Designing a minibinder against the transcriptional activator DhaS

A helical tyrosine, offering both an aromatic ring and a hydrogen bond, is the most distinctive residue of this site on DhaS, the HTH-type activator of the dhaKLM operon. The structures here are predictions, and every verdict on binding is computed from them, with nothing measured.

Target sequence: MRQSTKQALSETFKILLEARTIDKITVKDIVTKCGVNRQTFYYHFRDIYELMEWTLENDIREYLSDISDFSEDSLVIEWKESIYHLYQFLYSRKKQILHAYDPVNKTYYENFLLKFITPIIDYRISLCTSASSVPKEKRVFVTKAYTWICLELILEWLEHGMPNEHKIQLDDYLTLVDGSLDTALERFIQR

Starting binder: SPQKTLLTFKMFYNIVLLFFGDYLEMDEDDGEYADETKEAKRVIKKLEERIARAEKKVAEANQ

A model of the two together, with the target as the first chain:
């Protein structure tokens, strides 16, 4: 299959990110290595940060597309495994993520992570007996609270260089959810 | 269990919608995003079919 121009620019960008941080990569570097002109780059992307965003989105879409081709039995996984899959998706790209991450694009990473985490927490809540007795707005609140804890643990991990020992904090978070979530929901049962 | 299977597929479906959803509203016949739009619709349709089958199994298990 022919690669799109966006995919070709993205693959070139990933190669450059292996060698250096995003602040040391120019549009000229990308188009020269890709074999296109600057006008082609700017037709698709406003700047390097938009290319970075598209690259991460494309990677997760390919990952999700690949998963969609698994058998139905292979897709039935525990909610904790889904969280570990997010961890592994990020960790397997550690160098690219660390070289692309900076405080300016933190909001983008927050939004990216929320798209993955929120449905997993909402699913975990749906397994709680009390969930059907809790008003919708209170369920949304509890979902947000537990989601934000996970989000901040992952963001802290990114900011500290993604050391593998932070997996222990993720394990502790998962233990916290299992030990506290049902009781937290029970506090909001409508009487 | 059939209920757990259904909920798992719905979780995955919601994640997929959040990452692919913008393409579902685009025209797959034309434009810069035609391949992405076609893939998005393929993935979503496949998951919707899996959810429908799981819903049927849940209904049968409750009878």

Helix 1 of the 63-residue binder lies against that tyrosine, Tyr123, and a hydrophobic target surface including Leu64, Phe116, Pro119 and Ile120. Helix 2 follows the more polar target stretch from Ser65 to Glu72, and the connecting loop reaches target Lys6. Each variant is built on and compared with the reference, meaning the best design so far. Changes always refer to binder residues.

Lys4→Val is predicted to be neutral. A salt bridge to target Glu78 gives way to a glancing contact with target Tyr123, suggesting that this bridge contributes little. The starting design remains the reference.

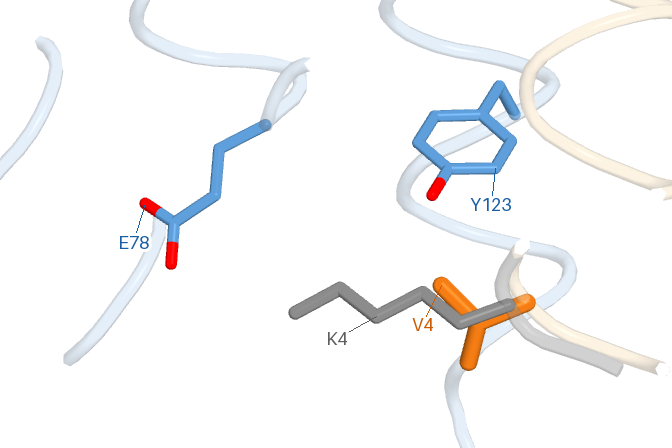
Lys4→Val, with the old side chain in gray, the new one in orange, and target Glu78 and Tyr123 in blue. Here and below, any dashes link polar atoms that lie close in one sampled model; a bond that most other predictions lack is treated as absent in the text.

Arg50→Phe leaves predicted affinity about the same and is not kept. The ring still rests against target Glu72 and Leu75 but cannot make arginine's hydrogen bonds to the backbone of target Ser68 and Phe70. Nonpolar contact may make up the difference.

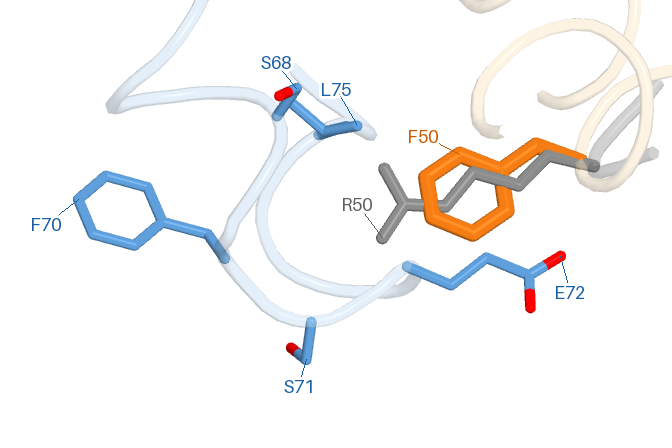
Arg50→Phe beside target Ser68, Phe70, Glu72 and Leu75.

Phe20→Leu, Arg50→Glu and Arg53→Lys together are expected to reduce affinity greatly. No reliable binding pose emerges, so there are no new contacts to inspect. Repulsion between binder Glu50 and target Glu72 is plausible, but the changes cannot be separated.

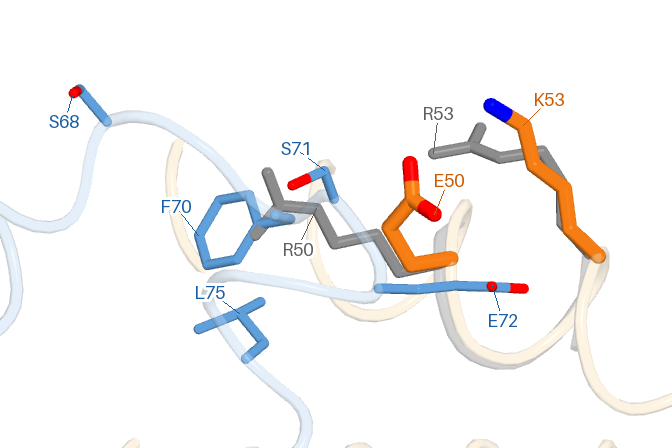
Arg50→Glu and Arg53→Lys near target Ser68, Glu72 and Leu75.

With Val16→Ile, Glu39→Asp and Val43→Ile, predicted affinity is lower. The isoleucines keep the valines' target partners, Leu64 and Ser65, while position 39 exchanges a hydrogen bond to target Ser65 for a salt bridge to target Arg61. Helix 1 also loses some packing, which may outweigh the new bridge.

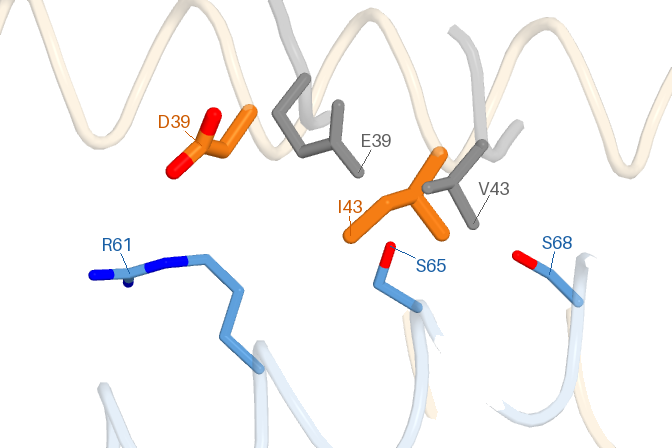
Val43→Ile and Glu39→Asp with target Arg61, Ser65 and Ser68.

Lys46→Arg with Arg53→Ser is disfavored by the calculation. Binder Arg46 preserves the polar links to target Ser68 and Asp69, but Ser53 gives up the salt bridge to target Glu72. That loss may matter, as may the loss of binder Thr8's hydrogen bond to target Tyr123.

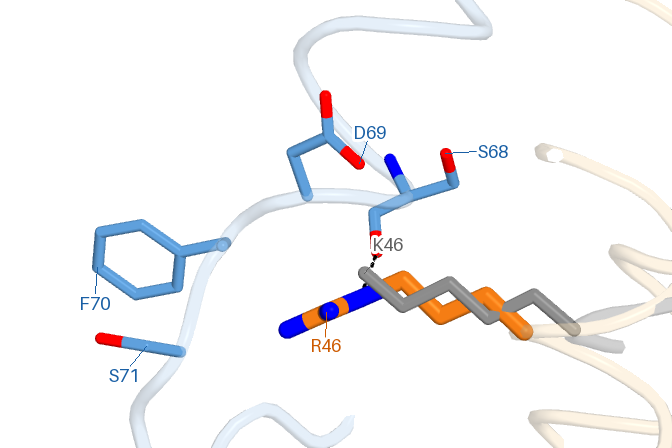
Lys46→Arg beside target Ser68 and Asp69.

The variant carrying Lys4→Ala and Thr8→Val is expected to be a weaker binder. Alanine drops the bridge to target Glu78, and valine touches target Ile77 and Tyr123 without threonine's hydrogen bond to the tyrosine. Since losing the bridge was tolerated earlier, the missing hydroxyl is the likelier cause.

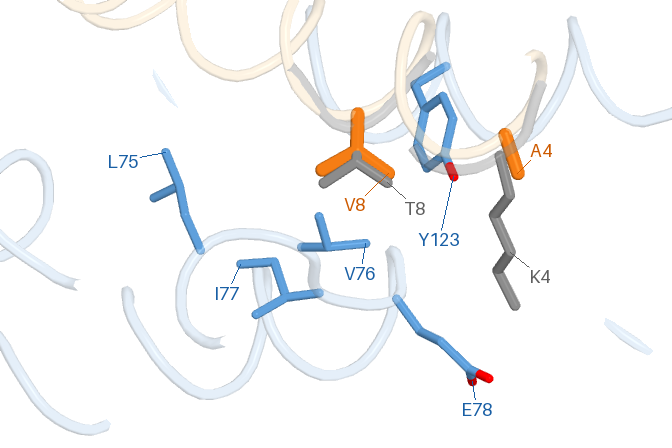
Thr8→Val and Lys4→Ala among target Val76, Ile77, Glu78 and Tyr123.

Glu36→Phe is predicted to be deleterious. The glutamate only grazes target Trp54, whereas the phenylalanine settles against it. The contacts look richer and do not explain the result.

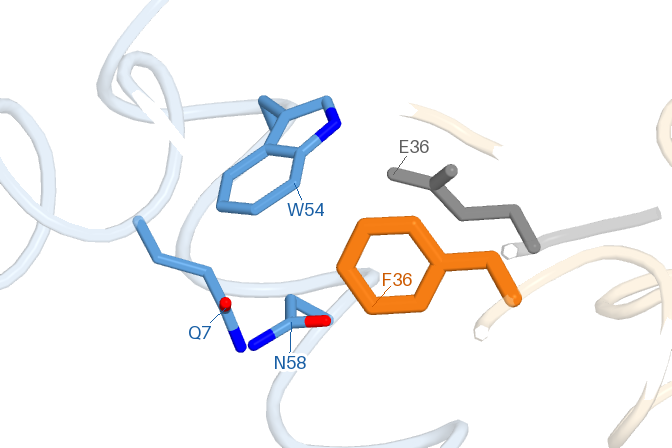
Glu36→Phe near target Gln7, Trp54 and Asn58.

Ile15→Lys sharply lowers predicted affinity, and the binder can no longer be placed with confidence. The isoleucine sits among target Leu64, Phe116, Pro119 and Ile120. A lysine there would probably have to shed its water with no opposite charge to compensate.

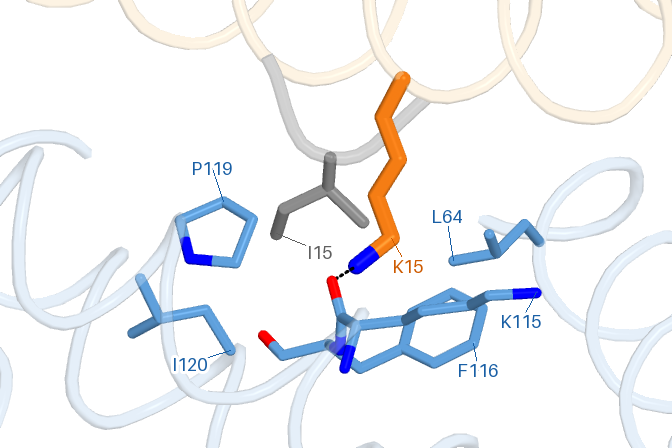
Ile15→Lys with target Leu64, Phe116, Pro119 and Ile120.

Tyr33→Asp is expected to enhance affinity. In the binder's loop, a hydrogen bond to target Lys6 becomes a salt bridge, so the gain likely comes from pairing the lysine with a full negative charge. This variant becomes the reference.

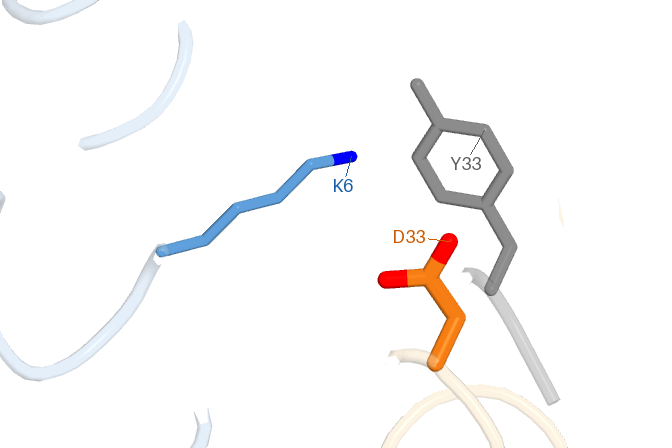
Tyr33→Asp beside target Lys6.

Arg42→His is expected to reduce affinity. The arginine on helix 2 pairs with target Asp69, while histidine, shorter and mostly uncharged, finds no lasting partner. Binder Lys46 also loses its hydrogen bond to the target Ser68 backbone, suggesting that the neighborhood loosens.

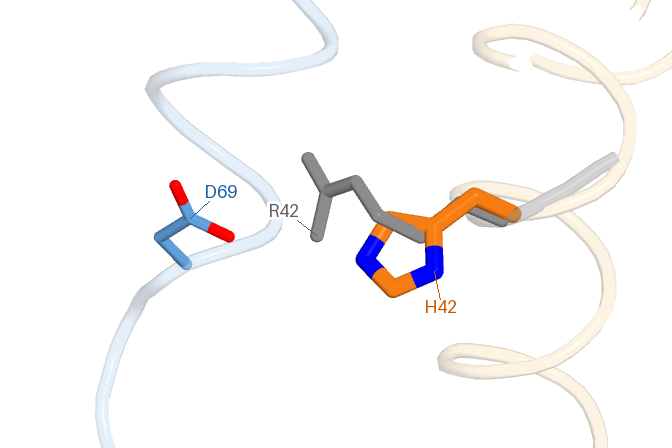
Arg42→His beside target Asp69.

For Phe20→Tyr, predicted affinity is lower. The tyrosine hydrogen bonds to target Ser65 and the backbone of target Arg61, but loses phenylalanine's contact with target Leu64. Accommodating the hydroxyl may shift helix 1, since binder Ile15 leaves target Ile120 and binder Thr8 loses its bond to target Tyr123.

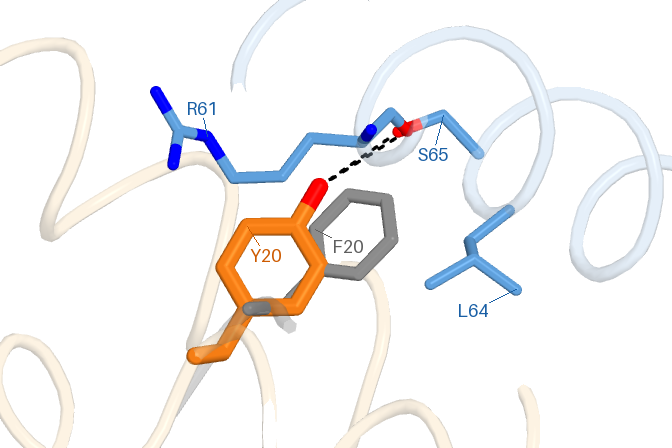
Phe20→Tyr with target Arg61, Leu64 and Ser65.

Phe9→Trp, Phe19→Leu and Arg50→Tyr are jointly predicted to be strongly deleterious, yielding no dependable pose. In the reference, binder Phe19 spans a broad target patch including Ile60, Leu64, Phe112 and Phe116, while binder Phe9 and Arg50 share target Leu75. Underfilling the patch or crowding that leucine could be responsible.

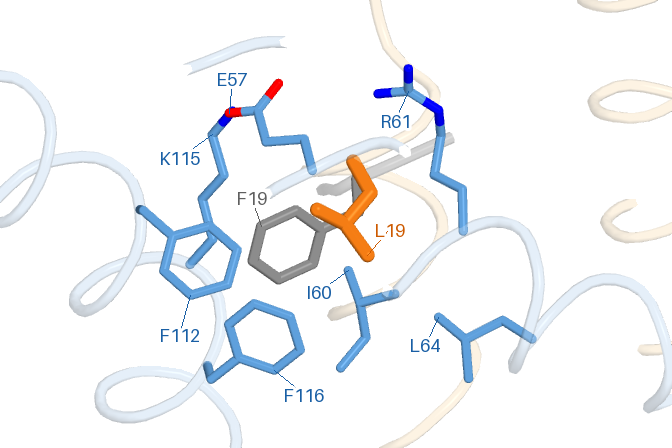
Phe19→Leu among target Ile60, Leu64, Phe112 and Phe116.

Thr5→Lys with Ile15→Met is favored by the calculation. Position 5, which has no stable partner in the reference, now bridges to target Asp73 and touches target Val76. Methionine keeps isoleucine's hydrophobic neighbors, and binder Leu7 gains target Ser126 and Leu127. Either change could supply the benefit, and both enter the reference.

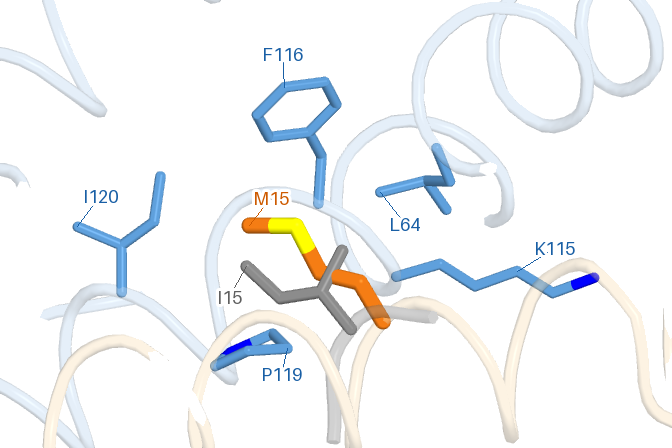
Ile15→Met with target Leu64, Phe116, Pro119 and Ile120.

Lys10→Gln plus Glu32→Asp is expected to give a weaker binder. Position 10 makes no consistent contact either way. The shorter Asp32 still touches target His44 but loses glutamate's hydrogen bonds to target Thr5 and His44, a possible cost when nothing replaces them.

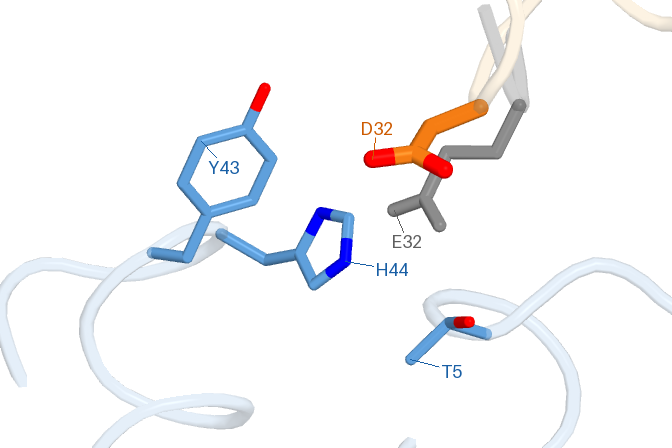
Glu32→Asp near target Thr5, Tyr43 and His44.

Combining Phe19→Met, Glu32→Asp and Glu39→Phe is predicted to be neutral. Methionine retains only Lys115 and Phe116 of the ring's target partners. Binder Asp32 this time bridges to target Lys6 and hydrogen bonds to target His44, while Phe39 lies across target Arg61, Leu64 and Ser65. Gains and losses may cancel, and the reference stands.

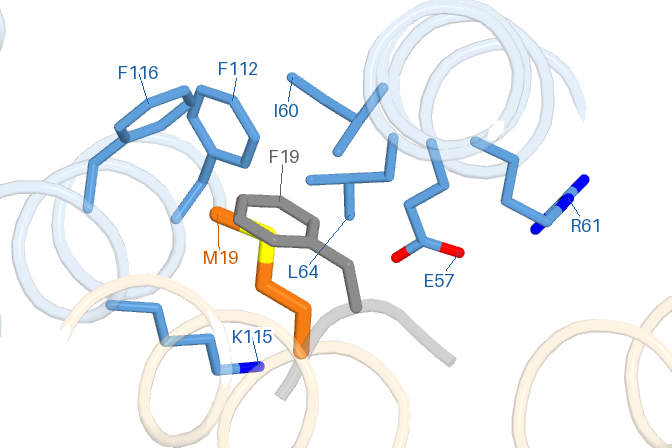
Phe19→Met among target Leu64, Phe112, Lys115 and Phe116.

Lys46→Ile with Arg50→Leu lowers predicted affinity. Both side chains still touch the target, but the salt bridge to its Asp69 and the hydrogen bonds to its Ser68 and Phe70 backbone disappear. This acidic stretch seems to resist losing both positive charges at once.

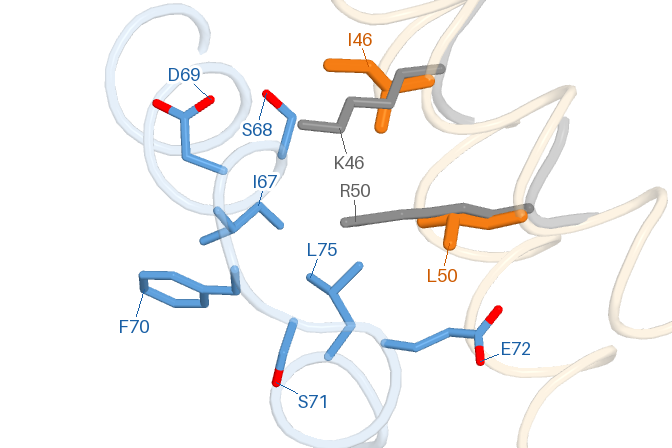
Arg50→Leu and Lys46→Ile along target Ser68, Asp69, Phe70 and Glu72.

Leu18→Tyr, Leu47→Phe and Arg50→Lys together are predicted to be beneficial. Tyrosine keeps leucine's contacts with target Lys115 and Pro119, and lysine preserves the bonds to the target backbone at Ser68 and Phe70. Binder Phe47 reaches target Ile67 and Ser68, where leucine had no persistent contact. That added packing may help, though no variant isolates it. All three changes are kept.

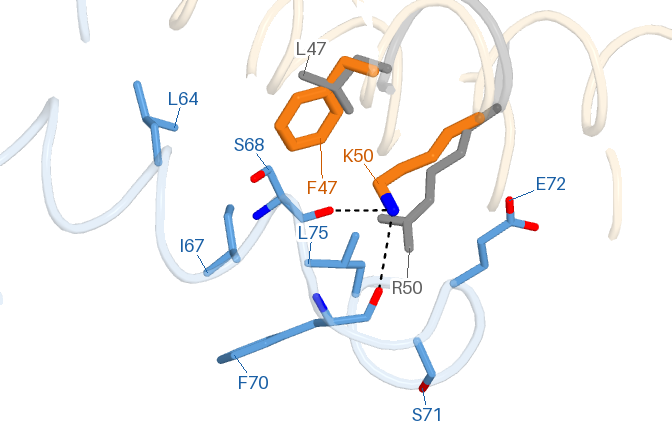
Arg50→Lys and Leu47→Phe with target Ile67, Ser68, Phe70 and Glu72.

Met11→Phe, Met15→Trp and Phe47→Gln are expected to make a much weaker binder. Both new rings still meet target Pro119 and Ile120, but glutamine only brushes target Ser68, and binder Lys5 and Thr8 lose target Val76. Bulky rings may displace helix 1 while helix 2 gives up packing, though the blame cannot be apportioned.

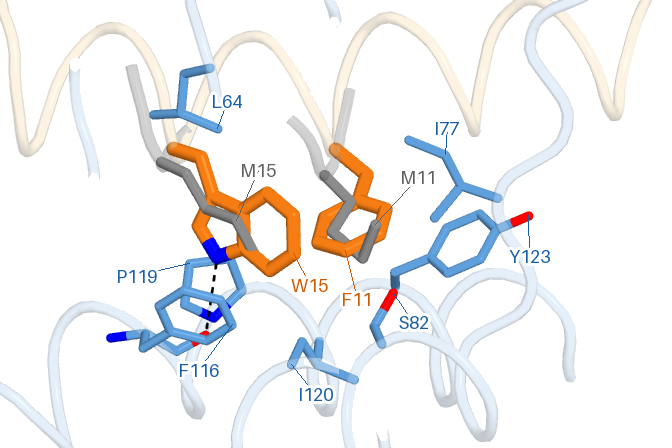
Met15→Trp and Met11→Phe among target Leu64, Phe116, Pro119, Ile120 and Tyr123.

The best design overall carries Thr5→Lys, Ile15→Met, Leu18→Tyr, Tyr33→Asp, Leu47→Phe and Arg50→Lys. Its interface is confidently modelled, and its predicted affinity is far higher than that of the start.

Final binder: SPQKKLLTFKMFYNMVLYFFGDYLEMDEDDGEDADETKEAKRVIKKFEEKIARAEKKVAEANQ

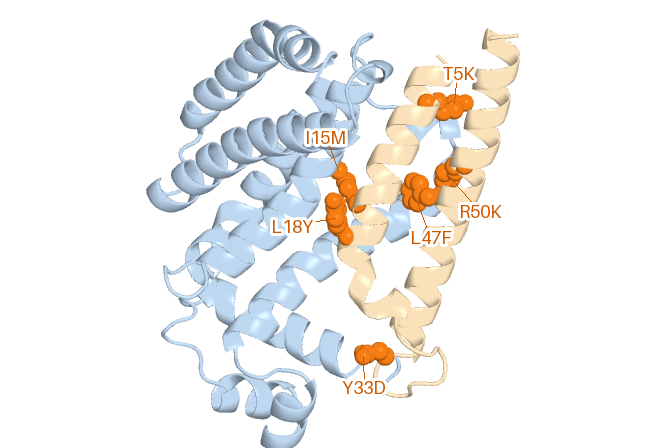
The final complex, with the target in pale blue, the binder in pale orange, and side chains that differ from the start as orange spheres.

Against this target, the predictions favor a hydrophobic face on helix 1, with binder Met11, Phe12, Met15, Phe19 and Phe20 covering the target around Leu64, Ile67, Phe116 and Ile120. Position 15 suits isoleucine or methionine, and position 20 prefers phenylalanine to tyrosine. Near the start of the helix, the favored design keeps Thr8 hydrogen bonded to target Tyr123, and on helix 2 it extends the packing with Phe47.

Around that core, the calculations favor complementary charges: an acid at binder position 33 for target Lys6, and long basic side chains at 42, 46 and 53 for target Asp69 and Glu72. Binder Lys5 opposite target Asp73 fits the pattern, although it was never tried alone. Position 50 accepts arginine, lysine or phenylalanine. The predictions argue against a charge at 15, phenylalanine at 36, stripping several positive charges from helix 2 and, less certainly, enlarging 11 and 15 together. A new contact is worth judging alongside what the rest of the interface gives up.